Designing a minibinder against a Chloroflexota flavin reductase

A tryptophan near the end of the target chain lies on a strand, among other aromatic side chains at the binding site. The target is a flavin reductase family protein from Chloroflexota, and the binder is a helical miniprotein of 63 residues. All structures and binding outcomes here are computed, not measured.

Target sequence: MDSQVFKNIMSRWLTGISVITTNYEGEIQGFTANSFASVSIDPFLISMSVGKTLYAGDLIQKSGTFAINILTKDQAEWGKLFAGFYSDRENRFENIVYSTTKSGNPILPGVFAWMDCRIYQTVDVGASTLILGEVTDGSFSVEGEPLAYFHRQWGHFVADE

Starting binder: MLEQIRDKTWRKRFLELVERGASEEELREFVERYKGMRKGQITRFALLHGTDEELERPRAYMR

Predicted starting complex, target first:
Amino acid sequence: MDSQVFKNIMSRWLTGISVITTNYEGEIQGFTANSFASVSIDPFLISMSVGKTLYAGDLIQKSGTFAINILTKDQAEWGKLFAGFYSDRENRFENIVYSTTKSGNPILPGVFAWMDCRIYQTVDVGASTLILGEVTDGSFSVEGEPLAYFHRQWGHFVADE
Amino acid sequence: MLEQIRDKTWRKRFLELVERGASEEELREFVERYKGMRKGQITRFALLHGTDEELERPRAYMR
């Protein structure tokens, strides 16, 4: 199967958008991910897939912890910023006044929800690492709308009547 | 060496190492780690979903 066919198939799968953050010895990193999935409710496990060449992925493994920042519809610029499309951006956190989890991981202001995780297990999956995280803390907003990503477009959710 | 680091946080960390008496070798290793960090910024999200235009041309950050 041609890789372009695979990418086109995946573009039809509607997702939310998250920014994954981590802290190792005072160094913070963040990156956009939409591979996030709920895996288990006992224990509370999530999964995400991280490219092996991503520096922040190496930092997560050193830290042993990370946070998941689920973005609102008004936060698409963060989704773009942390995706790596702005390769000349020196410090992605420069203009963001973030708080931190108990593990020290950045929480972006006003996110729709967040979770703090510790690594439960990792699995080598070729060009990526599948990371299972055990959820240790989190919060959510009772109001707001999720940032959506569909067909390479940034949008929001409109429920059927 | 400091001129090779554009990131304000990494520049501050470099200067802290200098103040603590870090060797020239230690400072060079720090700069190489920064360069490695800069090279490893493209995400799986970008590789899977990015258009050819988004992936192949230099990007200007919108002001």

That tryptophan is the target's W154. Each round mutates the parent, meaning the best design so far, and compares the variant with it.

The first round tries G50M, where a loop glycine of the binder only grazes the target's F85. Is the variant predicted to hold onto the target as well as before? No, far less well, and no reliable bound structure emerges. Glycine can adopt backbone angles that other residues resist, so the turn after helix 3 may depend on it, or may lack room for methionine.

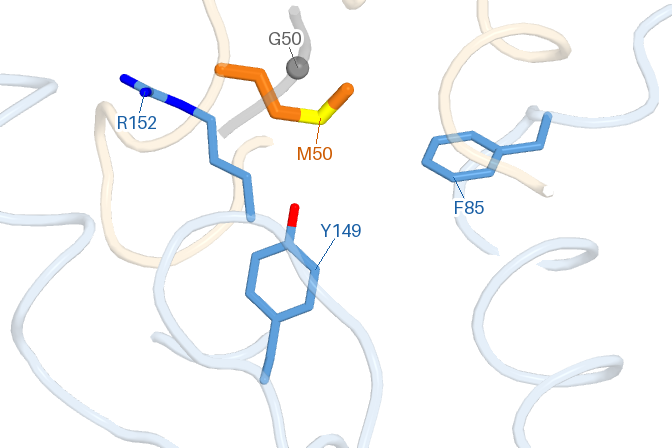
G50M beside the target's F85, Y149 and R152, with the old side chain gray, the new one orange and target residues blue. The close-ups each come from a single predicted structure, whose polar contacts are dashed; a bond that most other predictions lack is treated as absent in the text.

In helix 3, the binder's H49 hydrogen-bonds to the target's N34, rests on Y149 and bonds through its backbone to R152. What verdict do the predictions give H49L? Unfavourable: binding drops steeply, and the binder's placement becomes uncertain. Leucine has no polar side-chain atoms to offer N34 and no flat ring to lay against Y149, and either loss could matter.

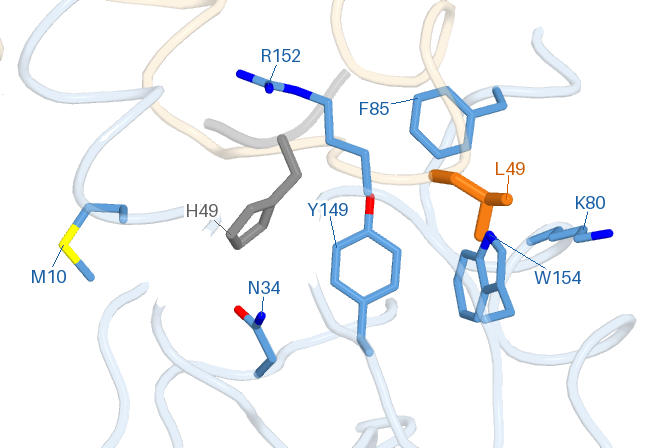
H49L, laid onto the parent's pose, near the target's N34, Y149 and R152.

The binder's R44, also in helix 3, lies against the target's S49 and hydrogen-bonds to it. Is the target expected to be bound less tightly after R44L? Yes, much less tightly, with no trustworthy model of the complex. A short, branched hydrocarbon is probably a poor substitute for arginine's long reach and polar tip.

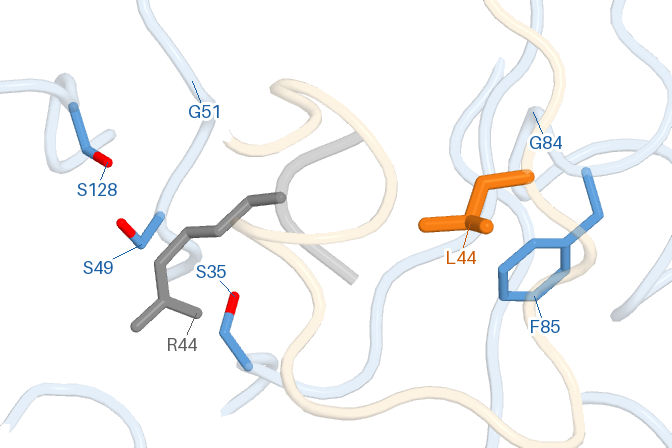
R44L, laid onto the parent's pose, near the target's S35, S49, G51 and S128.

The binder's G36, in helix 2, has no lasting contact with the target. Is the G36R variant predicted to bind more tightly than the parent? Yes, and it becomes the new parent. R36 sits near the target's K62, a like charge, which does not explain the gain. However, the binder's R33 now packs against the target's Y55, and replacing glycine may steady the helix that carries it.

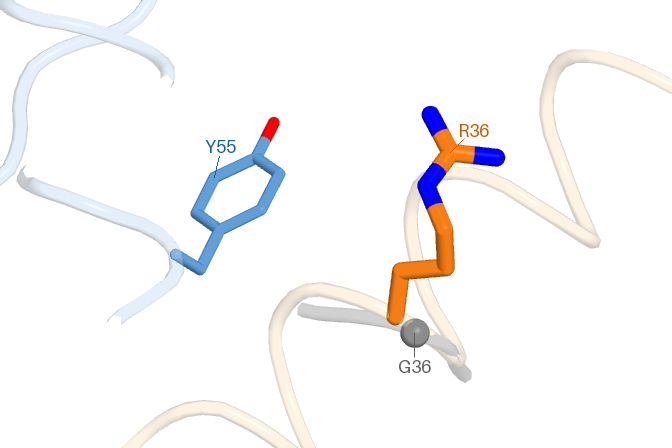
G36R with the target's Y55.

In helix 3, the binder's L48 nestles against the target's F6, K7 and M10. Does the L48V variant hold on as well in the model? No, it fares far worse and finds no dependable binding position. Valine is also hydrophobic, but it may be too short to reach this patch on the target's first helix.

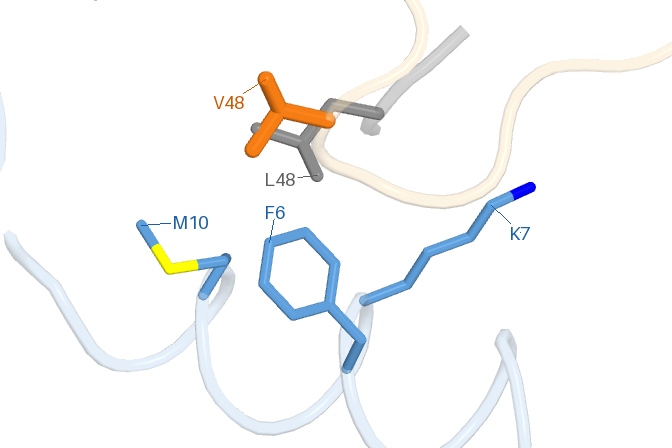
L48V, laid onto the parent's pose, with the target's F6, K7 and M10.

In helix 2, the binder's R33 forms a salt bridge with the target's E27, and both R33 and M37 lean on the target's Y55. What is the computed verdict on R33K/M37Y? Strongly unfavourable, with no convincing arrangement of the two proteins. Lysine keeps the charge but lacks arginine's flat end, while tyrosine is bulkier and stiffer than methionine. Either or both could be responsible.

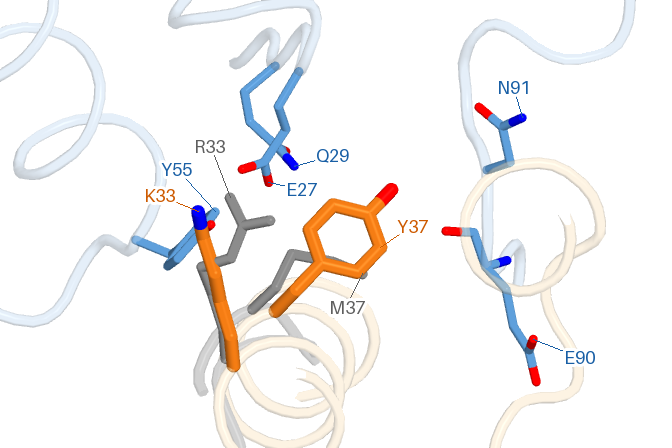
R33K/M37Y, laid onto the parent's pose, near the target's E27, Q29 and Y55.

This round applies G50M to the parent carrying R36, whose G50 makes no consistent target contact. Is the target predicted to be bound less tightly? Yes, far less, and again the complex cannot be placed with confidence. The repeat suggests that this glycine matters for the binder's own shape.

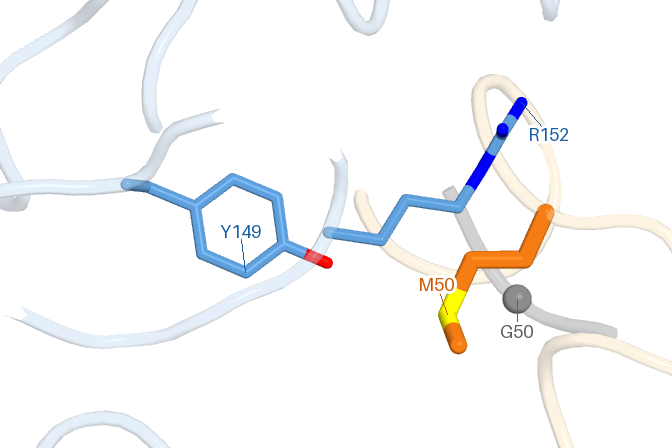
G50M near the target's Y149 and R152.

The binder's P58 sits in helix 4 without any regular contact with the target. Is the P58L variant expected to bind more tightly than the parent? Yes, and the mutation is carried forward. L58 packs against the target's G84, and removing proline probably lets the helix form more regularly.

The rest of the interface shifts too. The binder's R57 gains a hydrogen bond to the backbone of the target's F85, and the backbone of K8 gains one to the target's E90. The binder's T43 leaves the target's A83 for L54, while R44 loses its hydrogen bond to the target's S49. That bond, then, appears dispensable.

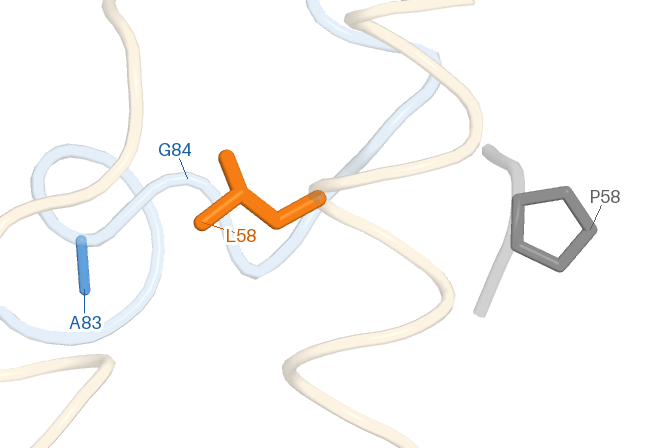
P58L, with the old binder laid onto the new pose, beside the target's A83 and G84.

The binder's loop residue T43 now touches the target's F31 and L54, and its L58 touches G84. Is the T43S/L58I variant predicted to hold on as well as before? Yes, and even better, so it takes over as parent. S43 keeps only the L54 contact, I58 covers both G84 and F85, and the binder's A46 eases away from F85. Isoleucine may fit that loop better, or serine may relieve crowding, but neither mutation is tested alone.

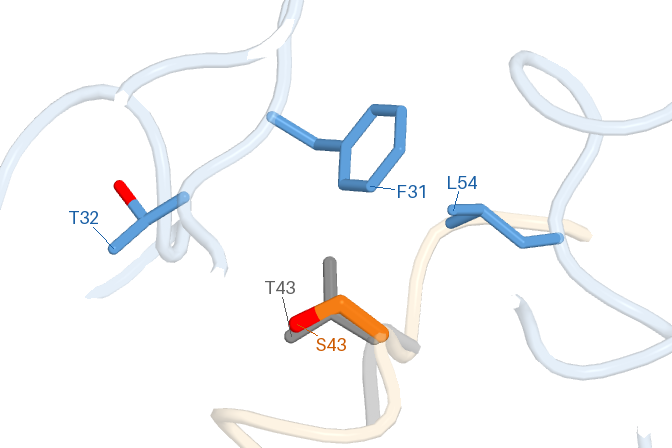
T43S with the target's F31, T32 and L54.

In helix 3, the binder's A46 just brushes the target's A83 and F85. What verdict does A46P earn for predicted binding? Unfavourable, by a wide margin. P46 does pack against both residues, and the binder's R38 gains a salt bridge to the target's E90, but R57 loses its hold on the target's F85 backbone and S87. Proline cannot donate a backbone hydrogen bond and may distort this closely engaged helix.

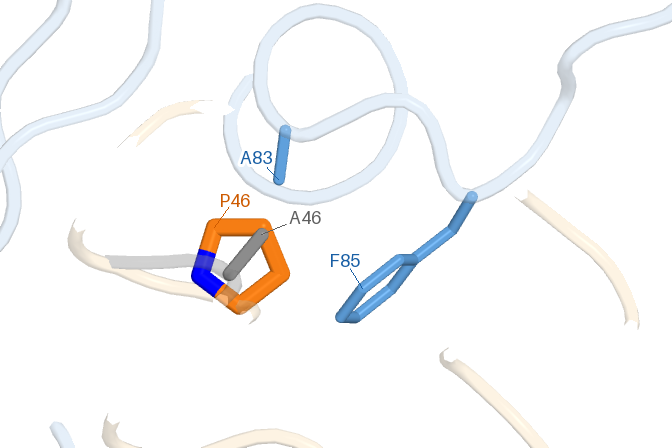
A46P with the target's A83 and F85.

The binder's K8, in helix 1, makes only glancing contact with the target's E90 and E94. Will modelled binding be weaker after K8R? No, about equally tight, so the parent stays. R8 forms salt bridges with both glutamates and a backbone hydrogen bond to E90. These may add little because charged groups must give up favourable contacts with water in order to pair.

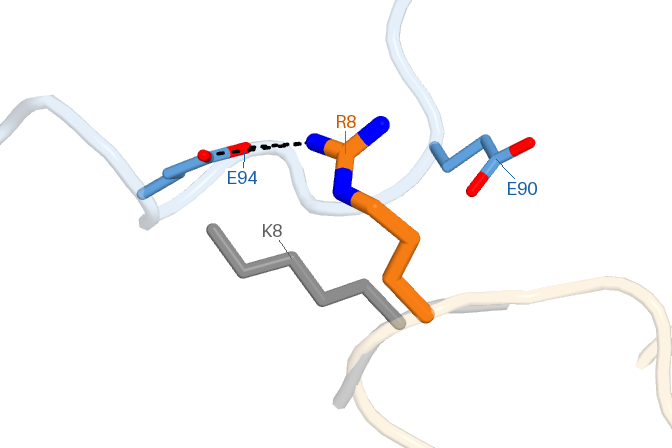
K8R with the target's E90 and E94.

In helix 3, the binder's L47 uses its backbone to hydrogen-bond with the target's K7. Is the L47G variant predicted to bind more tightly than the parent? No, binding is essentially unchanged, and L47 is kept. Glycine makes the same bond, which suggests that the side chain contributes little. The binder's T9 and R57 lose contacts with the target's N91 and S87, respectively, at no evident cost.

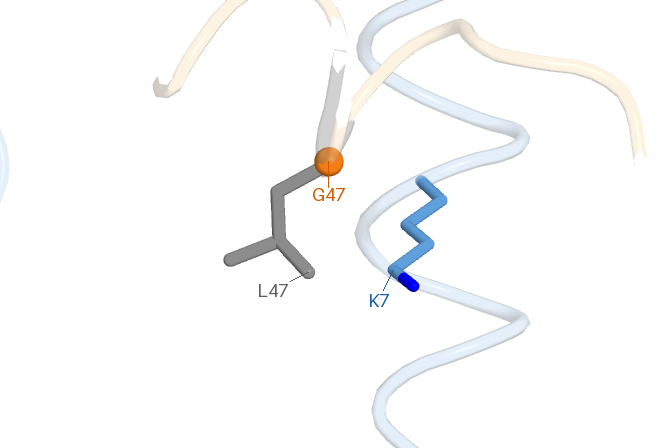
L47G with the target's K7.

A46V returns to the binder alanine that skims the target's A83 and F85. Is this variant expected to hold on as well as before? Yes, just as well, though it does not replace the parent. V46 packs against both residues, and R57 slips off the target's S87. Since valine makes the same contacts as proline without the penalty, proline's problem probably lies in the backbone.

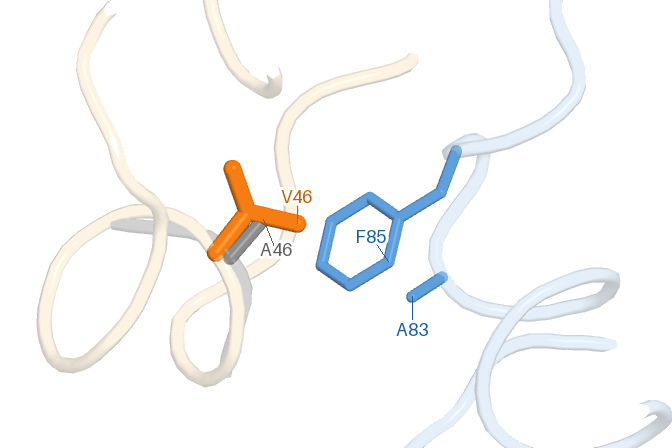
A46V with the target's A83 and F85.

In the current parent, the binder's L48 rests mainly on the target's F6. What is the computed verdict on L48I? Neutral: binding is flat, and leucine stays. I48 packs against the target's K7 and M10 instead. Isoleucine branches like valine but is as large as leucine, so size may be what counts, although valine was tried in an earlier parent.

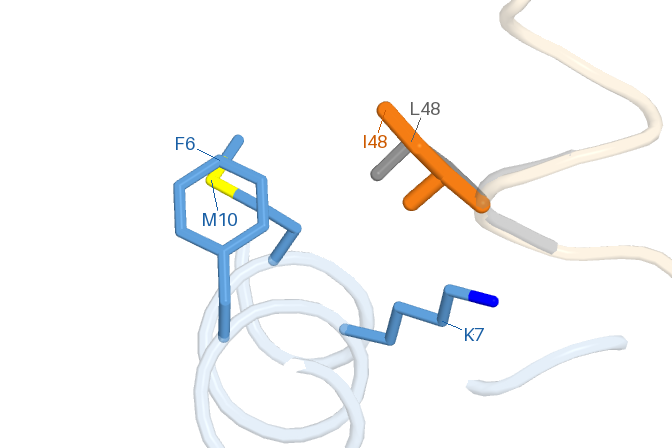
L48I with the target's F6, K7 and M10.

The binder's loop residue G40 shares a backbone-to-backbone hydrogen bond with the target's Y55. Its F45, in helix 3, fills a pocket lined by the target's I17, T32, N34, A83, F85, Y149 and W154. Is the target predicted to be bound less tightly after G40S/F45M? Yes, less tightly, and the pair is dropped.

S40 keeps the backbone bond and adds packing against L54 and Y55, whereas M45 no longer reaches A83 or F85. Elsewhere, the binder's Q41 and R57 let go of the target's R92 and S87, and its Y61 meets the target's R89. An underfilled pocket is a plausible cause, but the serine may share the blame.

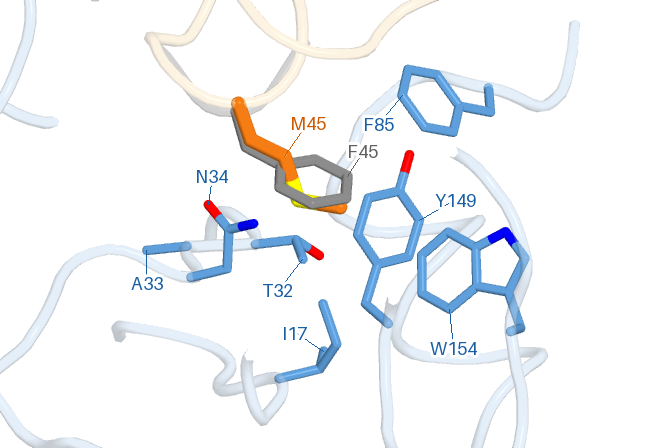
F45M with the target's I17, T32, N34, F85, Y149 and W154.

The binder's R44 now lies along the target's S49, V50 and G51, while its H49 still engages N34, Y149 and R152. Is the R44Q/H49D variant predicted to bind more tightly than the parent? No, binding is far weaker. Q44 hydrogen-bonds to the target's S49, S128 and G51 backbone but loses packing on V50 and G51. D49 keeps Y149 and R152 but loses the N34 bond. The two effects cannot be separated, though with the leucine variants they suggest that neither polarity nor hydrophobicity alone is enough here.

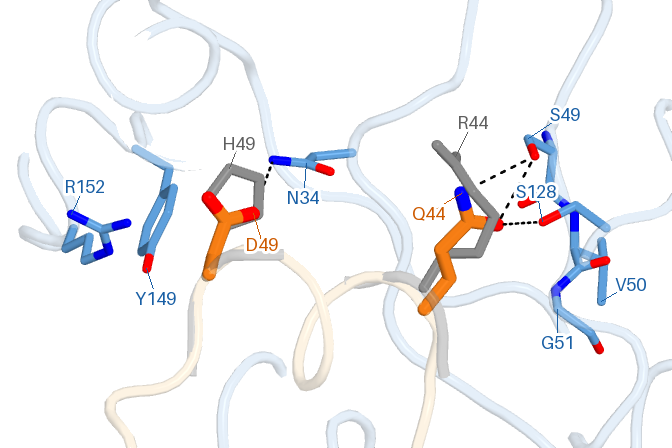
R44Q/H49D with the target's N34, S49, V50, G51, S128, Y149 and R152.

The best design overall comes from the T43S/L58I round and differs from the start by G36R/T43S/P58I. It is predicted to bind far better than the starting design, and its interface is modelled with confidence.

Final binder: MLEQIRDKTWRKRFLELVERGASEEELREFVERYKRMRKGQISRFALLHGTDEELERIRAYMR

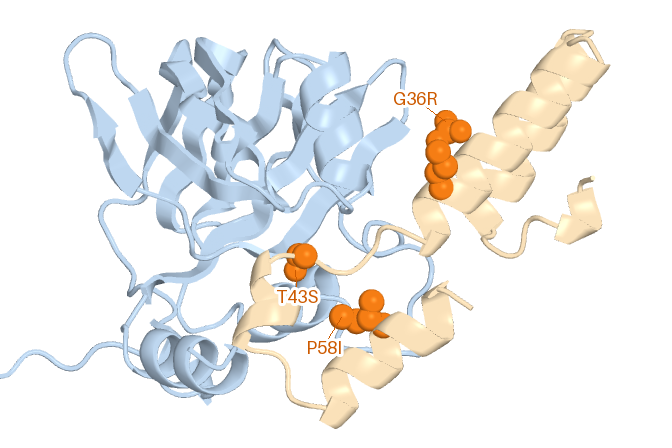
The whole final complex, with the target pale blue, the binder pale orange and side chains that differ from the start as orange spheres.

So what does this target want from a binder? The predictions favour a well-formed helix 3 at the centre of the interface. It carries the aromatic F45 in the pocket by the target's W154, the long R44 along the target's S49 to G51, a leucine-sized hydrophobe at 48, and H49 to pair with the target's N34. Around that core, they favour keeping the binder's R33, M37 and G40 by the target's Y55, arginine over glycine at 36, and serine at 43 together with isoleucine at 58, which rests on the target's G84 and F85.

They disfavour proline at binder positions 46 and 58, methionine in place of G50, valine at 48, and the replacements tried at 44 and 49. Positions 8 and 47 tolerate the mutations tested, and extra salt bridges or packing do not by themselves promise tighter predicted binding.